Q: The most distinctive residue of this site is a tryptophan, which shares its stretch of the target with an aspartate, a cysteine and an arginine. The target is the C-terminal domain of Spo0A, the sporulation initiation factor, from an unclassified member of the Bacillota. The binder is a helical minibinder of 69 residues. Here are the two starting sequences.

Target: MSDLDDILYQLGVYPTQRGYHITAVAVAIGRQEPEKLQMLTKWLYPAVALRCSCSSAAVERNLRATANRAWDTNSKLVSQIAQRELTGPPTAGDFVWMLCRHLSAQKKGA
Starting binder: SRERAELEERVADELVKAYREADATGDYDAFKRTYDRLKAEHGSRLGRRFGRNMEFVQTTAARKKAELQ

Backbone model:
């Protein structure tokens, strides 16, 4: 089980959900091509959409829904990953960014 | 603000161009020079979220540079 898969499981995001694959692809792209995070609509969402065979709008909607689910399931872990106490679910873009940062900060190669 | 958003778009375009060139050539020092210049020239006027994302790009560039050596 990858470190991302483990985190998503703890956040209530499972492989049977539409947002699981989209989130995994978005995080993978953001970790390797972080410049795409600077312009979500222009760069990140279209790249995810191409790989997931859906529209950019669907990418944003699924990431937002997944961020909401993660918050509802385990708001403490979401705040821990964000490294601050959040008062509500992160935006789709912030959700992807904080996962990218968190996974890249892990020094064990994950 | 519209003024901040317009600046952020211009900075993002420069940053992305420089990063992609560095990624294609392996010359991440060239990217760091662009990053340092943009941060020095505009950093105080950029939004907090934009600045964090910008810094993450440099962190990734530094990691990729280390992987080439």
């Amino acid at each position: 089980m990858s470190d991302l898969d483990d985190i998503l499981y703890q956040l209530g995001v499972y492989p049977t959900q539409r947002g699981y694959h989209i989130t995994a692809v978005a995080v993978a792209i953001g970790r390797q091509e972080p410049e795409k995070l600077q312009m979500l609509t222009k760069w990140l969402y279209p790249a995810v959409a191409l790989r997931c065979s859906c529209s950019s709008a669907a990418v944003e909607r699924n990431l937002r829904a997944t961020a909401n689910r993660a918050w509802d399931t385990n708001s403490k872990l979401v705040s821990q990953i964000a490294q601050r106490e959040l008062t509500g679910p992160p935006t789709a873009g912030d959700f992807v960014w904080m996962l990218c940062r968190h996974l890249s900060a892990q020094k064990k190669g994950a | 603000s519209r003024e901040r958003a317009e600046l952020e778009e211009r900075v993002a375009d420069e940053l992305v161009k420089a990063y992609r060139e560095a990624d294609a050539t392996g010359d991440y020092d060239a990217f760091k020079r662009t990053y340092d210049r943009l941060k020095a020239e505009h950093g105080s006027r950029l939004g907090r979220r934009f600045g964090r994302n910008m810094e993450f790009v440099q962190t990734t560039a530094a990691r990729k540079k280390a992987e080439l050596q």

What does each side bring to the interface?

A: The tryptophan is the target's Trp97. Near it are the target's Asp94, Cys100, Arg101 and Ser104, and a second stretch runs from Gly30 to Trp43, with Pro34, Glu35 and Lys42 in it. The binder meets them with helix 1, which carries Tyr19 and Arg20, and helix 3, which carries Arg52 and Phe56. Structures and outcomes here all come from a structural model, so they are likely but have not been verified by experiment.

Q: Start on helix 1 of the binder. What happens with Tyr19 to Leu and Arg20 to Leu together?

A: The design is a far poorer predicted binder, so the starting design remains the best design so far. Tyr19 lies against the target's Pro34 and Glu35, and Arg20 forms a salt bridge with Glu35 while sitting near the like-charged Lys36. The model can't place the double mutant reliably, so it offers no new contacts to compare. A likely reason is that two leucines give Glu35 neither charge nor polarity, but the pair can't be separated.

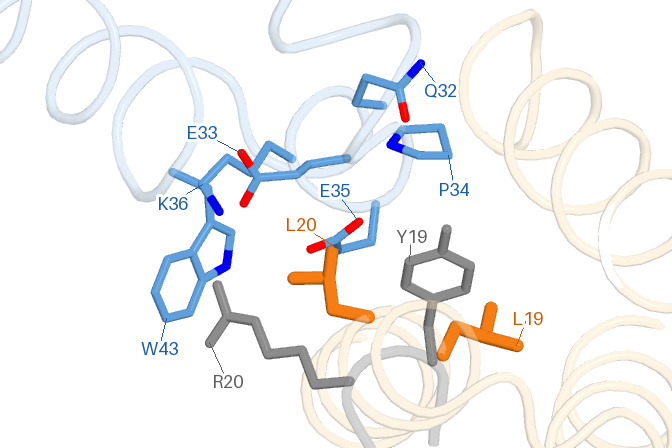
Binder mutations Tyr19 to Leu and Arg20 to Leu, laid onto the earlier design's pose, with old side chains gray, new ones orange and the target's Gln32, Glu33, Pro34, Glu35, Lys36 and Trp43 blue. Dashes in these pictures mark polar contacts in a single prediction; the text counts only contacts that most of the models share.

Q: Now Glu9 to Asp on helix 1, with Thr60 to Asn on helix 3?

A: This pair is expected to reduce affinity by a large margin, and the starting design stays in place. Glu9 only grazes the target's Met39, while Thr60 rests on Pro34. No dependable pose comes back for the mutant. Asparagine is more polar than threonine, which may suit Pro34 less well, though the contacts don't show which mutation matters.

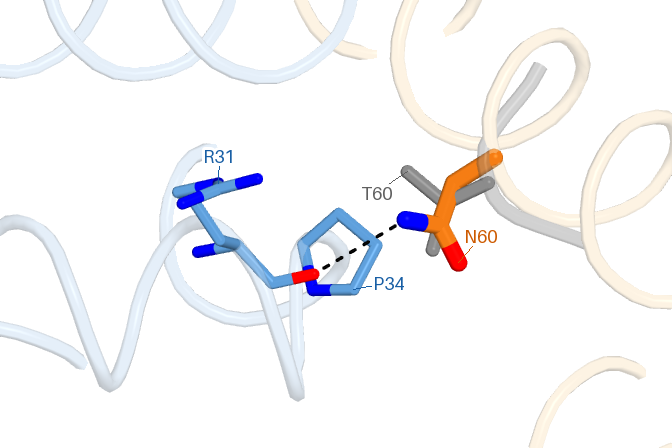
Binder mutation Thr60 to Asn, with the target's Arg31 and Pro34 drawn.

Q: What about Tyr19 to Phe with Arg52 to Leu?

A: Predicted binding is much weaker, and nothing is carried forward. Phenylalanine keeps the ring of Tyr19 but drops its hydroxyl. Arg52, on helix 3, packs against the target's Trp97 and lies near Arg84, another positive charge. Leucine would remove that repulsion, yet the model finds no trustworthy pose. The contacts leave the result unexplained.

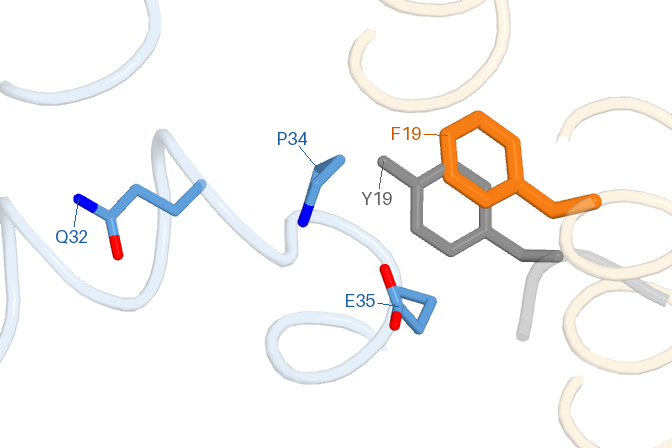
Binder mutation Tyr19 to Phe, with the target's Gln32, Pro34 and Glu35 drawn.

Q: And Tyr19 to Val with Arg20 to Tyr, which moves the aromatic ring one position along?

A: The design is a far poorer predicted binder, so it is set aside. Position 19 loses the ring that covers the target's Pro34 and Glu35, and position 20 loses the positive charge that pairs with Glu35. The new pose is too uncertain to read. The lost charge may well contribute, but the two changes come as a package.

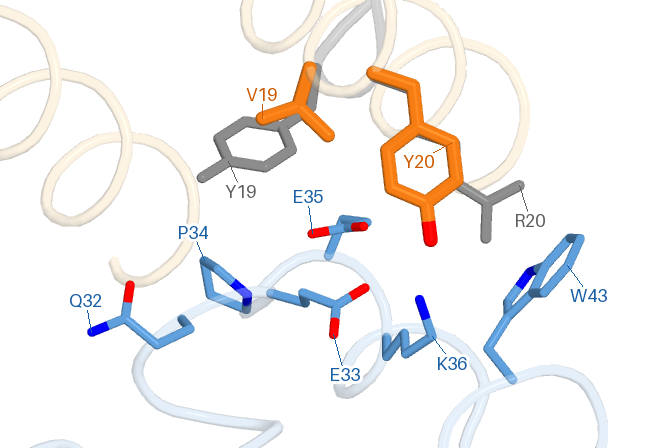
Binder mutations Tyr19 to Val and Arg20 to Tyr, laid onto the earlier design's pose, with the target's Gln32, Glu33, Pro34, Glu35, Lys36 and Trp43 drawn.

Q: Suppose Asp13 becomes Ala and Tyr19 becomes His, both on helix 1?

A: This one is a poorer predicted binder, by a plain margin, and the starting design holds. Asp13 gives up its salt bridge with the target's Lys42, and the alanine merely brushes Trp43. His19 still packs on Pro34 and hydrogen-bonds to Glu35. Elsewhere, Glu9 now packs on Lys42 and Phe50 on Met39, but Leu15 leaves Gln38, Arg20 loses its salt bridge with Glu35, and the backbone of Met54 loses its hydrogen bond to Gln38. Losing two salt bridges plausibly outweighs the gains.

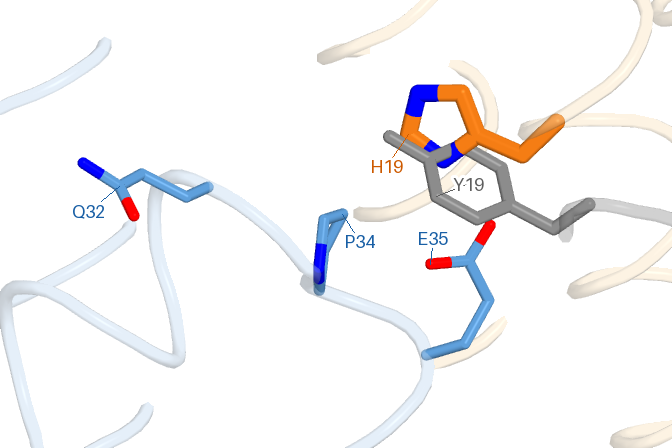
Binder mutation Tyr19 to His, with the target's Gln32, Pro34 and Glu35 drawn.

Q: Take Leu15 to Phe alone, also on helix 1.

A: Here the mutation is expected to enhance affinity, and the design with Phe15 becomes the best design so far. Both the old leucine and the new phenylalanine pack on the target's Gln38. The larger side chain probably offers more surface there. The gain comes even though Lys64 no longer hydrogen-bonds to the backbone of Gln32.

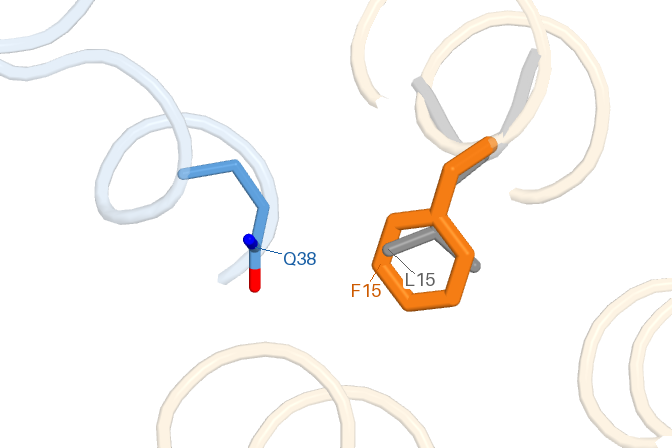
Binder mutation Leu15 to Phe, with the target's Gln38 drawn.

Q: With Phe15 in place, what do Val57 to Ala and Thr60 to Ile do on helix 3?

A: Together they make a better predicted binder, and both are carried forward. Each position touches the target's Pro34 before and after. Isoleucine is larger and less polar than threonine, which should suit a proline, while alanine trims the neighbouring contact. Arg63 gains a hydrogen bond to the backbone of Ser104, and Lys64 recovers its bond to the backbone of Gln32. One less welcome change is that the binder's Asp23 now sits near Glu35, a like charge. Neither mutation can be credited alone.

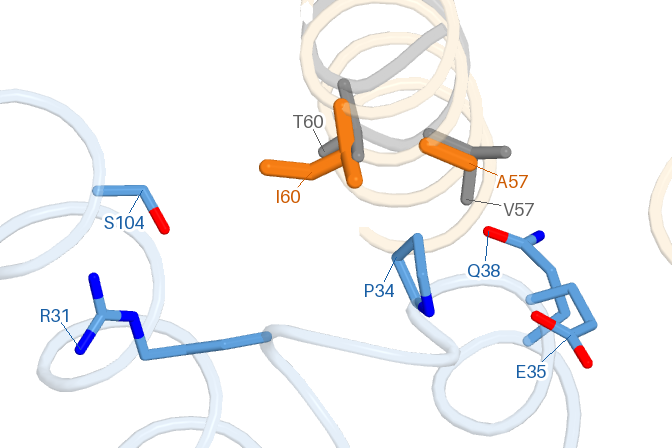
Binder mutations Val57 to Ala and Thr60 to Ile, with the target's Arg31, Pro34, Glu35, Gln38 and Ser104 drawn.

Q: On that design, Tyr19 to Glu and Arg20 to Glu?

A: Affinity is expected to fall sharply, so the design is dropped. Tyr19 packs on the target's Pro34 and Glu35, and Arg20 both packs on Glu35 and pairs with its charge. Two glutamates put negative charge where the target is already negative, and repulsion is the likely problem. The model gives no reliable pose in which to check this.

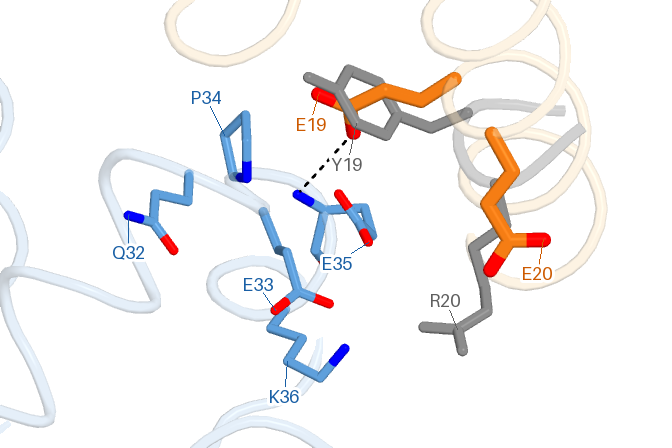
Binder mutations Tyr19 to Glu and Arg20 to Glu, with the target's Gln32, Glu33, Pro34, Glu35 and Lys36 drawn.

Q: Arg45 to Lys, on helix 2?

A: The predicted affinity is essentially unchanged, and the best design so far keeps its arginine. Neither side chain makes a lasting contact with the target. The swap also preserves the positive charge, so a flat result is what one would expect.

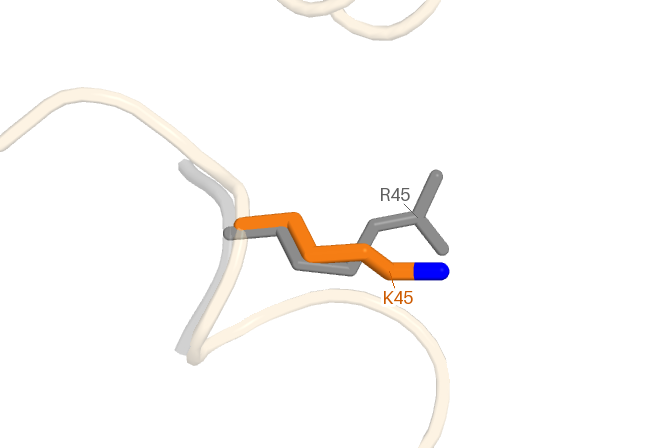
Binder mutation Arg45 to Lys, with no target residue close enough to be drawn.

Q: Back on helix 3, Arg52 to Val with Met54 to Arg?

A: The pair makes a far poorer predicted binder. In the best design so far, Arg52 forms a salt bridge with the target's Asp94 and packs on Trp97, and valine can't supply the charge. Met54 contributes through its backbone, which hydrogen-bonds to Gln38, so its side chain has no listed role. No confident arrangement emerges for the mutant. The lost charge at 52 is a reasonable suspect, but not an isolated one.

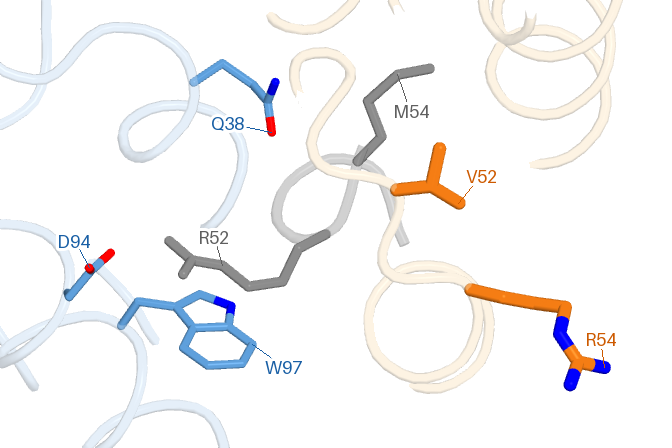
Binder mutations Arg52 to Val and Met54 to Arg, laid onto the earlier design's pose, with the target's Gln38, Asp94 and Trp97 drawn.

Q: What if Phe15 becomes Met?

A: This single mutation is expected to reduce affinity greatly, so Phe15 stays. The phenylalanine packs on the target's Gln38, whereas the methionine version can't be placed with any certainty. Methionine is also nonpolar, and the original leucine at this position did give a readable pose, so the contacts don't account for so large a drop.

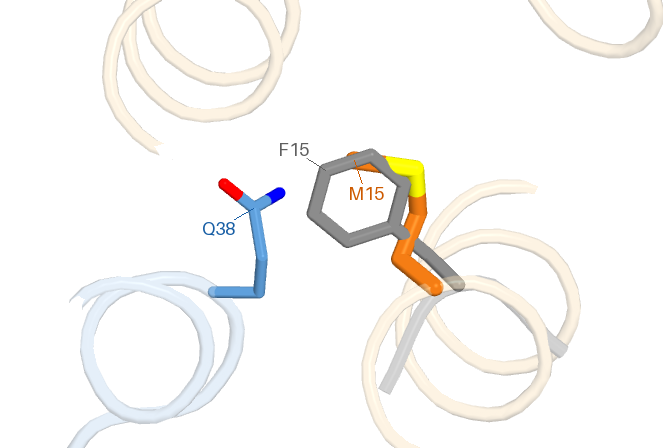
Binder mutation Phe15 to Met, laid onto the earlier design's pose, with the target's Gln38 drawn.

Q: And Arg49 to Glu with Arg52 to Ser, both on helix 3?

A: The result is a much poorer predicted binder, and both arginines remain. Each forms a salt bridge with the target's Asp94, and Arg52 also packs on Trp97. The mutant gives no pose worth interpreting. Glutamate would set a negative charge against Asp94, and serine would offer none, so lost charge pairing is the likely cause.

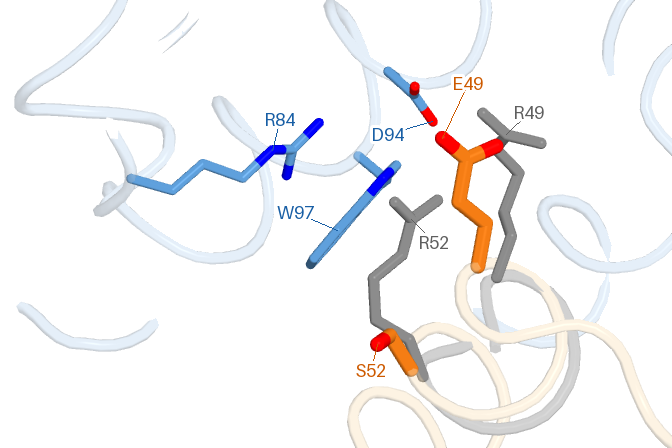
Binder mutations Arg49 to Glu and Arg52 to Ser, with the target's Arg84, Asp94 and Trp97 drawn.

Q: Consider gentler swaps on the same helix: Arg52 to Lys and Phe56 to Tyr.

A: Even so, the design is a far poorer predicted binder. Lys52 still packs on the target's Trp97, but it loses the salt bridge with Asp94 and comes near the like-charged Arg101. Tyr56 keeps Pro34, Leu37, Cys100 and Ser104 and adds a hydrogen bond to Ser104, yet it no longer packs on Trp97 or Arg101. The backbones of Phe50 and Met54 lose hydrogen bonds to Gln38, while that of Asn53 gains one. Asp23 also moves away from Glu35. The lost salt bridge is one plausible reason, though the two mutations can't be told apart.

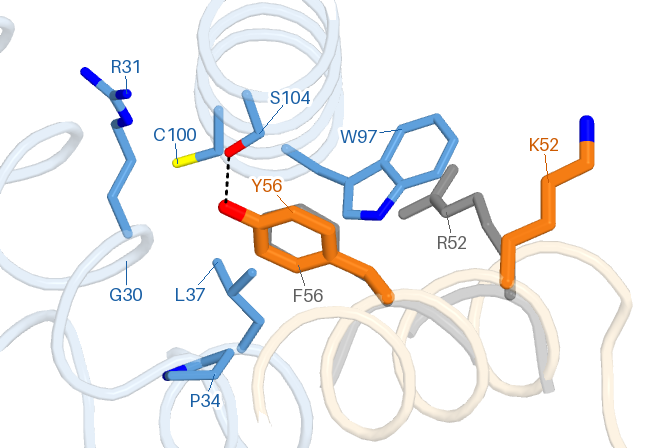
Binder mutations Arg52 to Lys and Phe56 to Tyr, with the target's Gly30, Arg31, Pro34, Leu37, Trp97, Cys100 and Ser104 drawn.

Q: Phe15 to Arg together with Lys64 to Gln?

A: Predicted affinity drops heavily, and the best design so far is unchanged. Phe15 packs on the target's Gln38, and the side chain of Lys64 hydrogen-bonds to the backbone of Gln32. The model loses its confidence in the pose. Arginine replaces a nonpolar ring with a charge, which may not suit this spot, but the change at 64 clouds the reading.

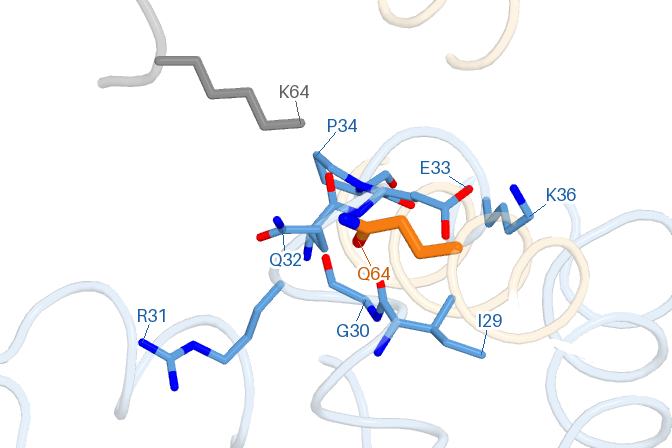
Binder mutation Lys64 to Gln, laid onto the earlier design's pose, with the target's Ile29, Gly30, Arg31, Gln32, Glu33, Pro34 and Lys36 drawn.

Q: On helix 1, Val16 to Arg and Tyr19 to Glu?

A: The pair is a far poorer predicted binder. Arg16 looks promising by itself: it keeps Val16's packing on the target's Glu35 and Trp43 and adds a salt bridge with Glu35, though it lies near Lys36. Glu19, however, loses Pro34 and faces Glu35 with a like charge, and Arg20 gives up its own salt bridge with Glu35. Glu9 gains a salt bridge with Lys42, Ala12 reaches Trp43 and Phe50 reaches Gln38, while Asp23 leaves Glu35. Repulsion at 19 is the likelier culprit, but the effect of Arg16 remains hidden.

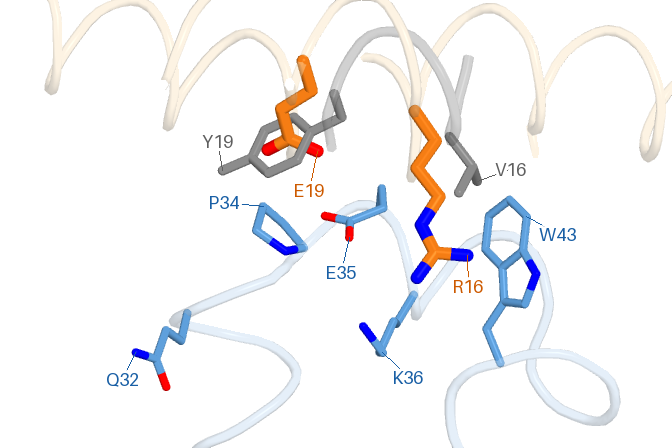
Binder mutations Val16 to Arg and Tyr19 to Glu, with the target's Gln32, Pro34, Glu35, Lys36 and Trp43 drawn.

Q: Arg48 to Asp with Phe56 to Leu, on helix 3?

A: This combination is expected to cost a great deal of affinity. Arg48 sits near the target's Arg84, so Asp48 relieves a repulsion, but it makes no lasting contact of its own. Leu56 keeps Trp97, Cys100 and Arg101 and loses Pro34, Leu37 and Ser104. Asn53 gives up its hydrogen bond to Trp97 and packs on Leu37 and Gln38 instead. Phe50 also packs on Gln38, Met54's backbone bond to Gln38 disappears, and Asp23 moves off Glu35. The smaller side chain at 56 probably covers too little.

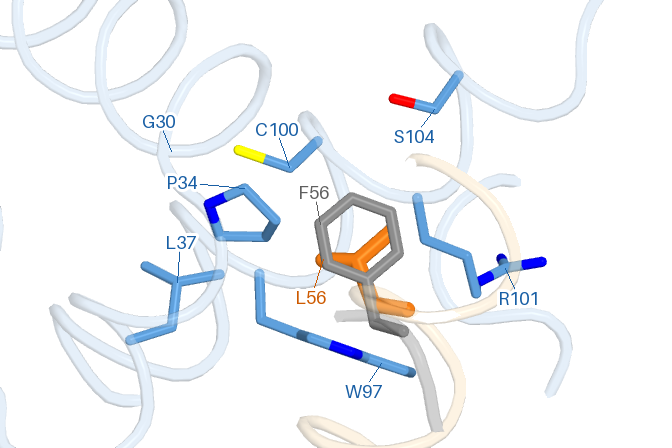
Binder mutation Phe56 to Leu, with the target's Gly30, Pro34, Leu37, Trp97, Cys100, Arg101 and Ser104 drawn.

Q: What about Arg20 to Glu, with Ala57 returned to Val?

A: The design is a poorer predicted binder, plainly but not drastically. Arg20's packing and salt bridge with the target's Glu35 give way to a like charge beside it. Val57 touches Pro34 just as Ala57 does. Lys64 loses the backbone of Gln32, while Glu9 gains a salt bridge with Lys42 and Asp23 leaves Glu35. The reversed charge at 20 is the likely reason, with some doubt because position 57 changes too.

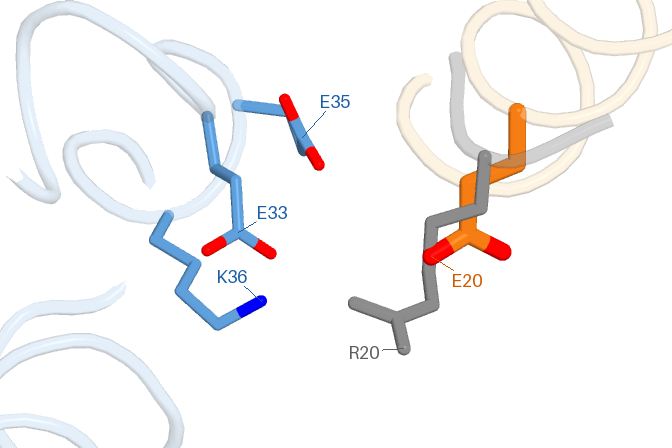
Binder mutation Arg20 to Glu, with the target's Glu33, Glu35 and Lys36 drawn.

Q: Tyr19 to Phe, this time with nothing else changed?

A: It is a far poorer predicted binder, so Tyr19 stays. Phe19 packs on the target's Pro34 and Glu35 exactly as the tyrosine does, so the listed contacts don't explain the loss. The only chemical difference is the hydroxyl, which presumably matters in some way they don't capture.

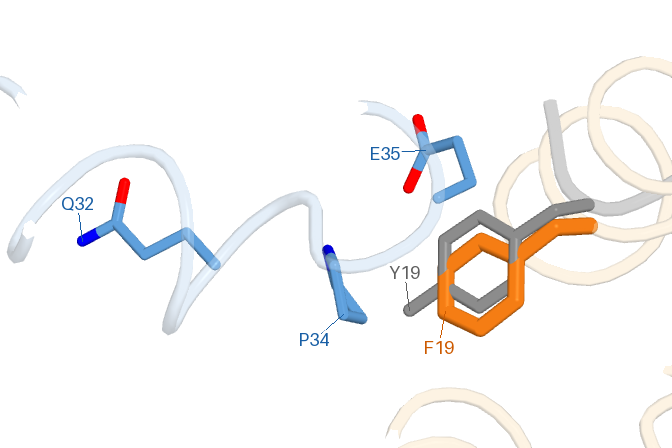
Binder mutation Tyr19 to Phe, with the target's Gln32, Pro34 and Glu35 drawn.

Q: Val16 to Lys on helix 1, with Arg63 to Lys on helix 3?

A: The two together are expected to enhance affinity, and the design carrying both becomes the best design so far. Lys16 packs on the target's Glu35 and Trp43 as Val16 does, and Lys63 keeps the hydrogen bond to the backbone of Ser104. Glu9 gains a salt bridge with Lys42, Ala12 packs on Trp43 and Phe50 on Gln38. In exchange, Phe15 no longer packs on Gln38, Phe50's backbone loses its bond to that residue, and Asp23 leaves Glu35. A positive charge near Glu35 probably helps, but the pair shares the credit.

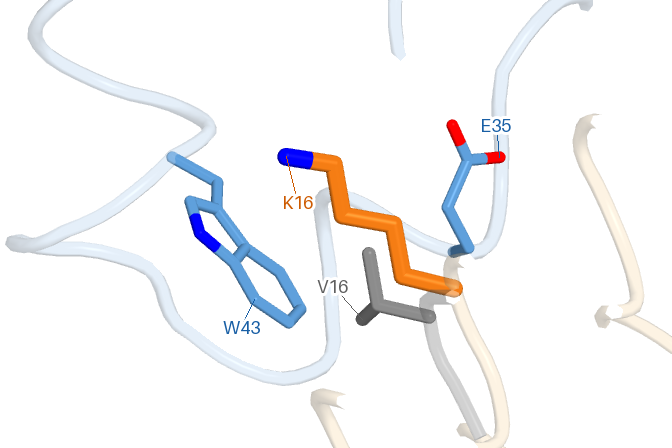
Binder mutation Val16 to Lys, with the target's Glu35 and Trp43 drawn.

Q: Which design comes out best overall, and how does it differ from the start?

A: It is this last one, carrying Leu15 to Phe, Val16 to Lys, Val57 to Ala, Thr60 to Ile and Arg63 to Lys. It is a far better predicted binder than the starting design, and its modelled interface is a confident one.

Final binder: SRERAELEERVADEFKKAYREADATGDYDAFKRTYDRLKAEHGSRLGRRFGRNMEFAQTIAAKKKAELQ

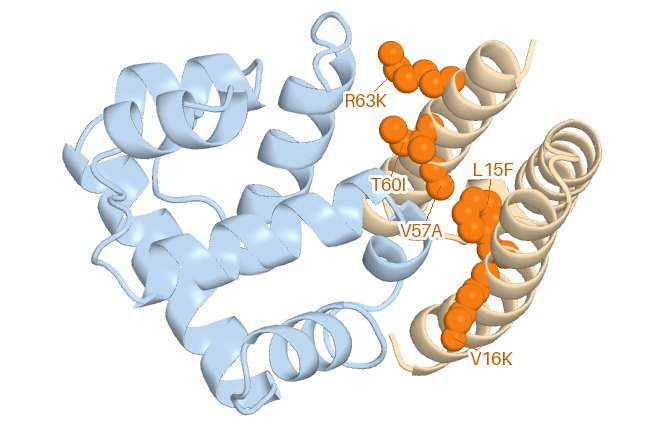
The whole final complex, with the target pale blue, the binder pale orange and the side chains that differ from the start shown as orange spheres.

Q: So what does this target want from a binder?

A: The predictions favor two helices with distinct jobs. On helix 3, Phe56 covers Pro34, Leu37, Trp97, Cys100, Arg101 and Ser104 of the target. A large, nonpolar aromatic looks best there, since tyrosine and leucine both appear in much poorer designs, though each arrives with a second mutation. Beside it, Arg49 and Arg52 answer Asp94, and Arg52 also packs on Trp97. Every design that changes Arg52 falls far behind, even with lysine, but never as a single mutation.

On helix 1, Tyr19 is the clearest position to keep: phenylalanine alone costs a great deal, and every other replacement tried sits in a poorer design. Arg20 should stay positive to face Glu35, and Lys16 seems to suit the same neighbourhood. Glu9 and Asp13 supply the negative charge that Lys42 calls for, although neither is tested alone. At 15, phenylalanine is predicted to beat leucine, and methionine fares badly for reasons the contacts don't reveal.

Around Pro34, small Ala57 and nonpolar Ile60 work as a pair. Lys63 and Lys64 reach backbone on the target, at Ser104 and Gln32, and Asn53 does the same at Leu37, a position never varied here. Position 45 lies away from the target and tolerates lysine.

What to avoid, on these predictions, is negative charge facing Glu35 or Asp94, loss of the arginines that pair with them, and any trimming of Tyr19 or Phe56. Matching contacts are no guarantee either, as Tyr19 to Phe shows.